Target, Enterocin A Immunity from unclassified Lachnospiraceae (possibly one domain of the protein): MNKFKKDTLLPILYDLALDETTQEDERKIIIDAKNRLETGEDFLTTVSKLKGGLMIVSADHILTENVLKLYSELLRQYPKRDIFGLPGGFIV

Starting binder, a 114-residue nanobody: QVQLQESGGGLVQAGGSLRLSCAASGSVGTFILAGWYRQAPGKQREFVAISIGRSILYAGSVKGRFTISRDNAKNTVYLQMNSLEPEDTAVYYCNVVVDDEDYWGQGTQVTVSA

The site lay on the target's helical residues S58–D60 and E65–R76, with loop residues H61–L63 and P79–R81 alongside. The starting binder covered the target's L68, Y71, S72 and L75 with aliphatic side chains from CDR1 and CDR2, while its acidic CDR3 reached the target's K80 and R81. Numbering is sequential along each chain, not by an antibody scheme.

Every structure and binding effect described here was computed, not measured. Each design was made from the best one so far, the incumbent, and compared with it.

The first design combined S55P, I56L and E101D. The binder's S55 had hydrogen-bonded to the backbone of target L63 and rested on L68, I56 had grazed L68, and E101 had formed a salt bridge with K80. Introducing these mutations sharply decreased predicted affinity. No reliable pose emerged. Proline lacks serine's hydrogen-bond donors and aspartate has less reach than glutamate, but the effects could not be separated.

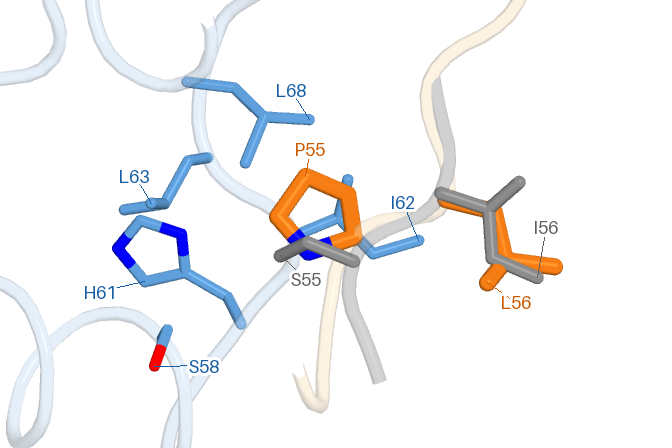
S55P and I56L overlaid on the earlier pose near target I62, L63 and L68, with old side chains gray, new ones orange and target residues blue. The close-ups each come from a single predicted structure, whose polar contacts are dashed; the text follows the consensus of the predictions, so the two can differ.

D100M replaced a CDR3 aspartate that lay against target K80 and R81 and formed a salt bridge with the latter. Modelled engagement of the target waned. Methionine touched only R81, and the binder's R54 and L57 lost their contacts with A59 and L68, respectively. This basic loop probably favored a negative charge over a hydrophobic side chain.

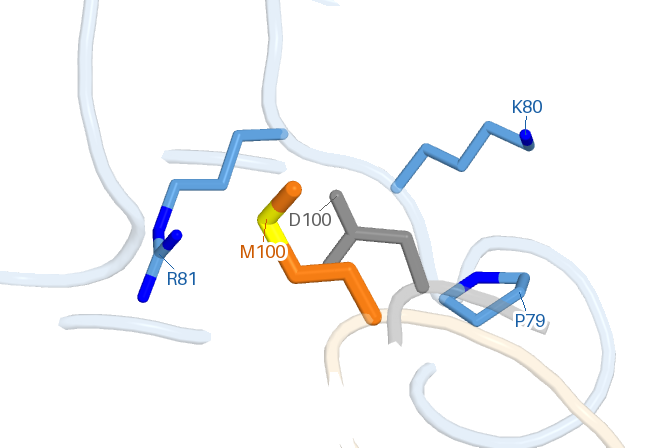
D100M beside target P79, K80 and R81.

I32F changed a CDR1 residue that sat against target L75. Following this mutation, the binder was predicted to bind far more weakly. It could not be placed with confidence, perhaps because a rigid aromatic ring did not fit the space isoleucine had filled.

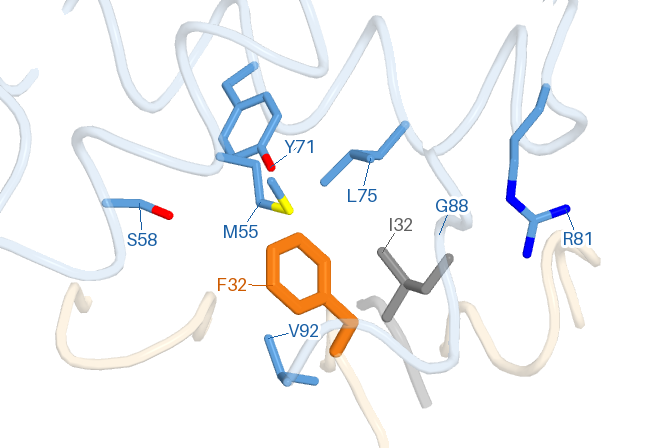
I32F among target residues including M55, Y71 and L75.

D102W altered a CDR3 aspartate that only brushed target R76 and P79. The variant was expected to bind much less avidly than the incumbent. Its pose was uncertain, and the bulky indole may have crowded the interface edge or disturbed the loop.

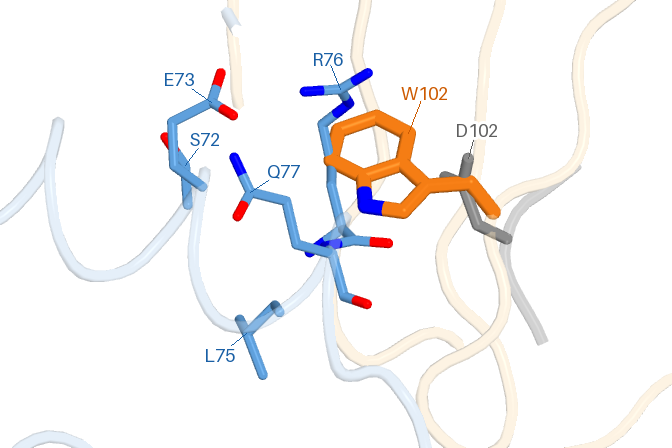
D102W superimposed on the earlier pose near target E73, L75 and R76.

I50V removed a methyl group from a CDR2 residue touching target S72. Predicted affinity showed no real departure from the incumbent, which was retained. Valine still reached S72, although the binder's D100 no longer packed against R81. The extra carbon apparently contributed little.

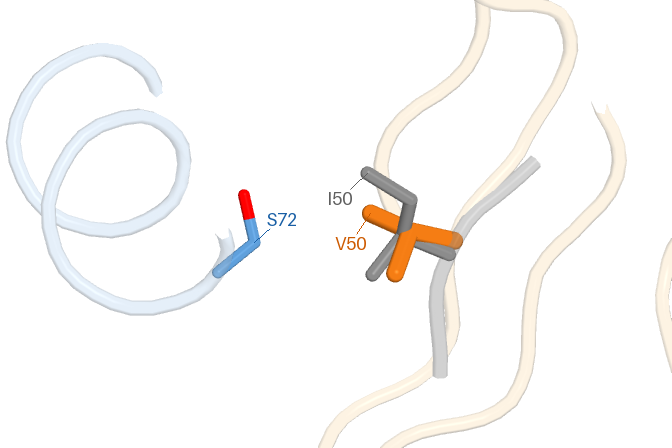
I50V next to target S72.

I52F, R54D and S55N came together in CDR2. I52 had nestled among target L68, Y71, S72 and L75, while R54 and S55 had hydrogen-bonded to the backbones of A59 and L63. The changes seemed to hurt predicted binding badly. With no dependable pose, crowding at 52, charge reversal near the target's D60 and a disrupted hydrogen bond at 55 were all plausible causes.

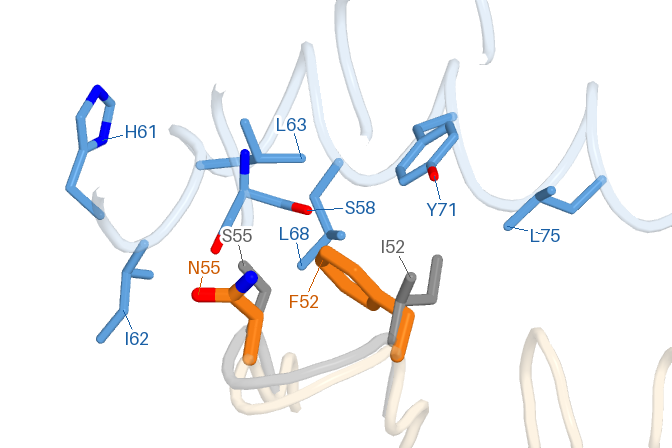
I52F and S55N overlaid on the earlier pose near target L63, L68, Y71 and L75.

Another design joined R54P, L57I and D102L. R54 had bonded to the backbone of target A59, L57 had lain along E65, L68 and K69, and D102 had skimmed R76 and P79. Introducing the three greatly decreased computed affinity. The model settled on no convincing complex. Proline may have distorted CDR2, though it was not tested alone.

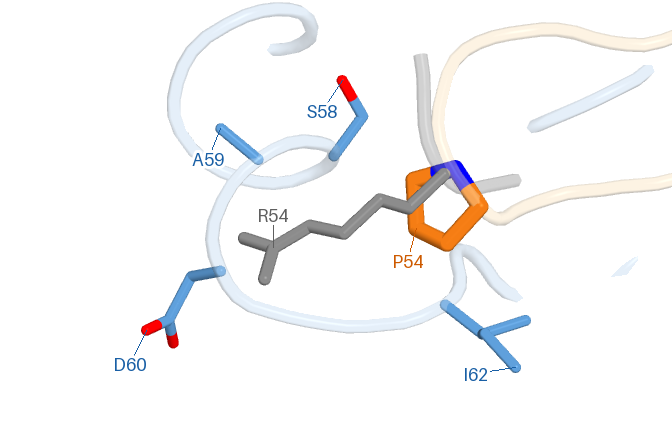
R54P near target S58, A59, D60 and I62.

I50Y put an aromatic residue where isoleucine had met target S72. Predicted engagement fell steeply. No trustworthy pose remained. Since valine had been tolerated, tyrosine was probably too large to lie against this helix.

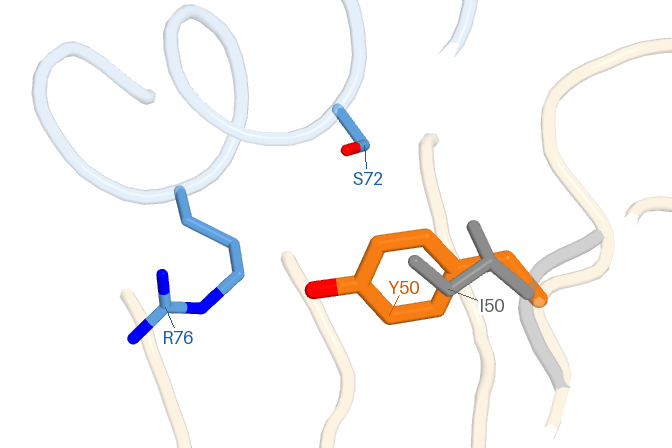
I50Y superimposed on the earlier pose beside target S72 and R76.

D102N swapped an acid for its amide at the position that had lightly touched target R76 and P79. Following this mutation, the binder was predicted to bind more strongly, and the design became the incumbent. N102 packed against R76. Why losing a negative charge beside arginine helped was unclear, but it may have eased repulsion within the acidic CDR3 without adding tryptophan's bulk.

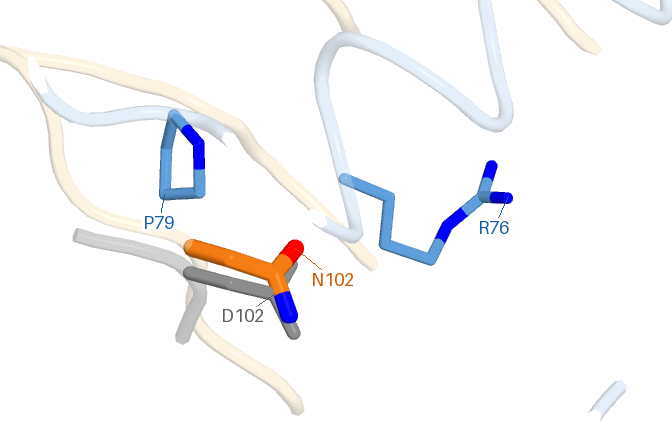
D102N beside target R76 and P79.

R54I, S55G and N102P were made together. In the new incumbent, R54 had bonded to the backbone of target D60, S55 had held L63 and L68, and N102 had rested on R76. The variant was expected to bind far less avidly. It had no well-defined pose. Lost side-chain hydrogen bonds or altered backbone preferences in either loop could have been responsible.

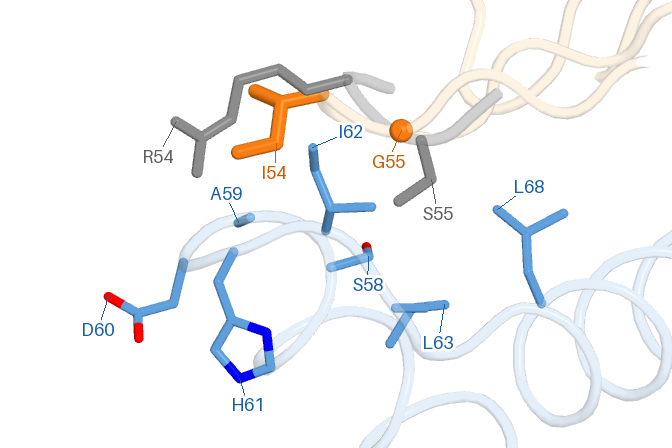
R54I and S55G near target S58–L63 and L68.

G53A added a methyl group to a CDR2 position that had made no steady contact with the target. Predicted affinity improved over the incumbent, and the mutation was carried forward. A53 packed against target S58, and the binder's R54 gained a contact with H61. Alanine probably filled a small gap and may also have steadied the loop.

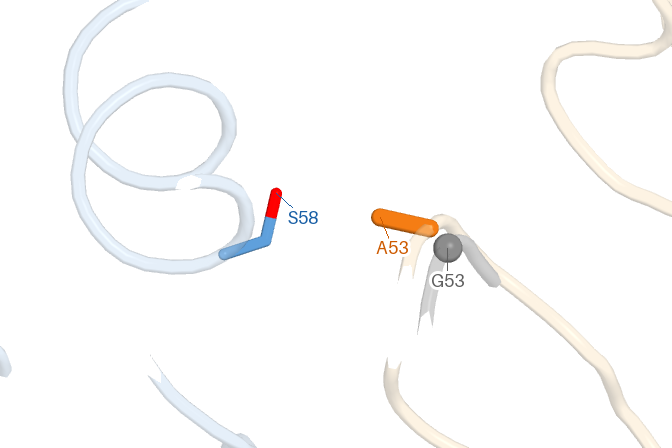
G53A next to target S58.

R54K exchanged one basic residue for another. The arginine had hydrogen-bonded to the backbone of target D60 and leaned on D60, H61 and I62. The change seemed to do little to predicted binding, so the incumbent stayed. Lysine gave up H61 and I62 but still touched D60 and bonded to the backbones of both A59 and D60. Either long, positive donor apparently suited the carbonyls at this helix end.

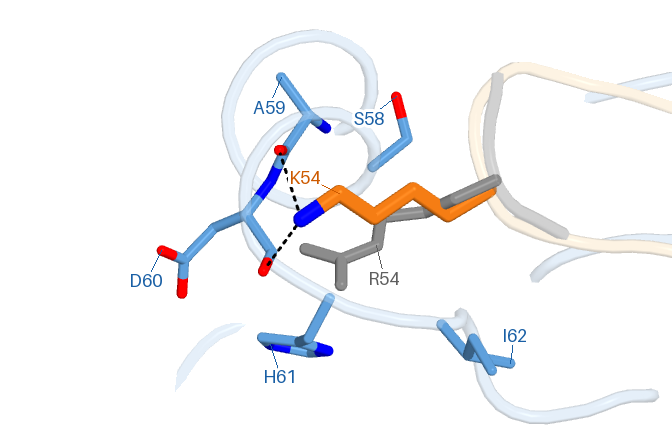
R54K alongside target S58–I62.

V28I, I50L and R54K formed the next design. V28 in CDR1 had made no steady target contact, I50 had touched S72, and R54 had engaged D60, H61 and I62. Introducing the set increased predicted affinity, and all three were kept in the new incumbent. I28 stayed clear of the target, L50 touched L68 instead of S72, and K54 lay against A59, D60 and H61 while bonding to the D60 backbone. Because R54K alone had been neutral, the gain probably involved another mutation. The hydrophobic pairing of L50 with L68 was a candidate, though nothing isolated it.

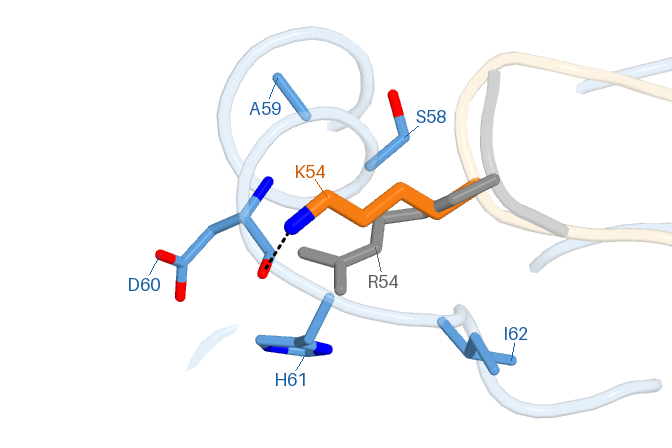
R54K near target A59, D60, H61 and I62.

I52V, L57I and N95E followed. I52 had contacted target L68, Y71, S72 and L75, L57 had touched E65 and K69, and N95 in CDR3 had hydrogen-bonded to R76. Modelled engagement dropped sharply. E95 formed a salt bridge with R76 and I57 added L68, but V52 kept only L68 and Y71. The binder also lost L50's contact with L68, V97's with L75 and D100's salt bridge with R81. The new ion pair apparently could not offset a looser interface.

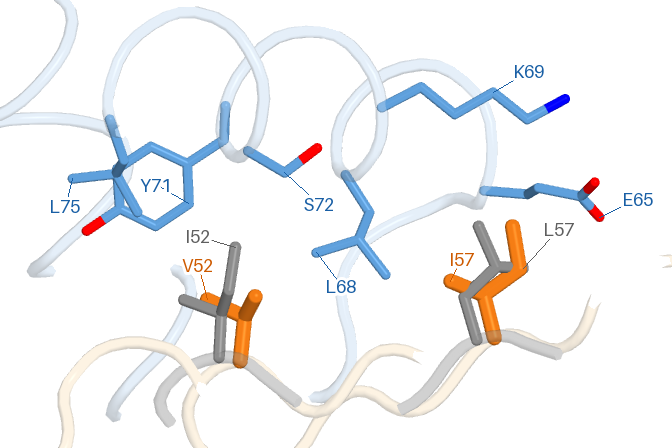
I52V and L57I against target E65, L68, K69, Y71, S72 and L75.

I52V was next paired with S55K and N102F. I52 had covered the target's L68–L75 patch, S55 had held L63 and L68, and N102 had lain against R76. Following these mutations, the binder was predicted to bind much more weakly. No credible pose was found. Large side chains may have fitted poorly at 55 or 102, the latter echoing D102W.

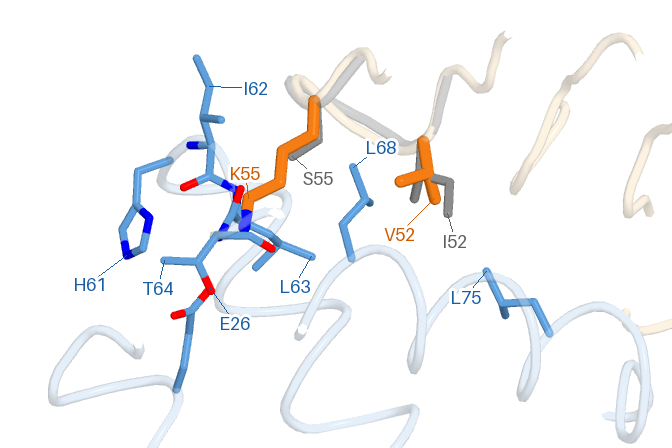
I52V and S55K overlaid on the earlier pose near target L63, T64, L68 and L75.

L50D was combined with I52V and L57I. L50 had touched target L68, I52 had spanned L68, Y71, S72 and L75, and L57 had met E65 and K69. The variant was expected to bind about as well as the incumbent and did not replace it. D50 touched S72 and formed a salt bridge with R76, V52 lost only S72, and I57 added L68. The binder's K63 gained a salt bridge with target E65 and V97 reached P79, while K54 stopped packing against A59, D60 and H61. Gains and losses apparently balanced. This suggested that N95E had contributed to the earlier drop with I52V and L57I, unless L50D was compensating here.

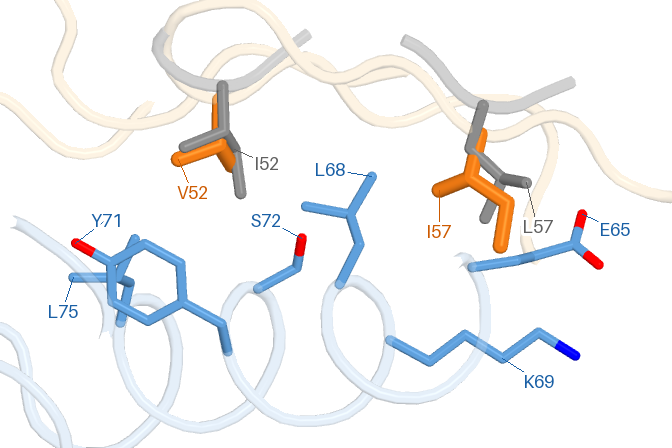
I52V and L57I near target E65, L68, K69, Y71, S72 and L75.

The best design overall carried V28I, I50L, G53A, R54K and D102N. Its predicted binding was far better than the starting binder's, and its interface was modelled with confidence.

Final sequence: QVQLQESGGGLVQAGGSLRLSCAASGSIGTFILAGWYRQAPGKQREFVALSIAKSILYAGSVKGRFTISRDNAKNTVYLQMNSLEPEDTAVYYCNVVVDDENYWGQGTQVTVSA

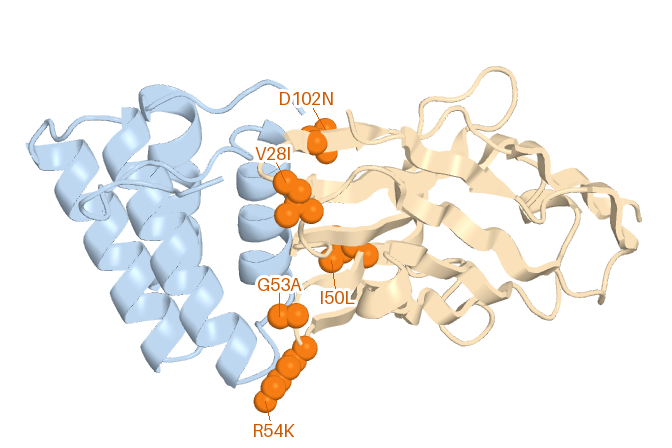
The final complex, with the target pale blue, the binder pale orange and side chains that differ from the start shown as orange spheres.

For the target's L68, Y71, S72 and L75, the predictions favored aliphatic cover from binder I32, L33, L50, I52 and V97, with L57 along E65 and K69. Position 50 also accepted isoleucine or valine, and aspartate in one combination. At the target's S58–L63 stretch, they favored alanine at binder position 53 and lysine or arginine at 54. Serine at 55, bonded to the L63 backbone, looked worth keeping, although it was only ever replaced alongside other mutations.

On the target's basic side, the predictions favored neutral polar partners for R76, namely binder N102 together with N95 and framework Y37, and the acids D100 and E101 facing R81 and K80. They disfavored large aromatics at 32, 50 and 102 and swapping the acid at 100 for methionine. Every design that introduced proline also fared poorly in the predictions, though always with other changes, and a new salt bridge to R76 never came with a predicted gain.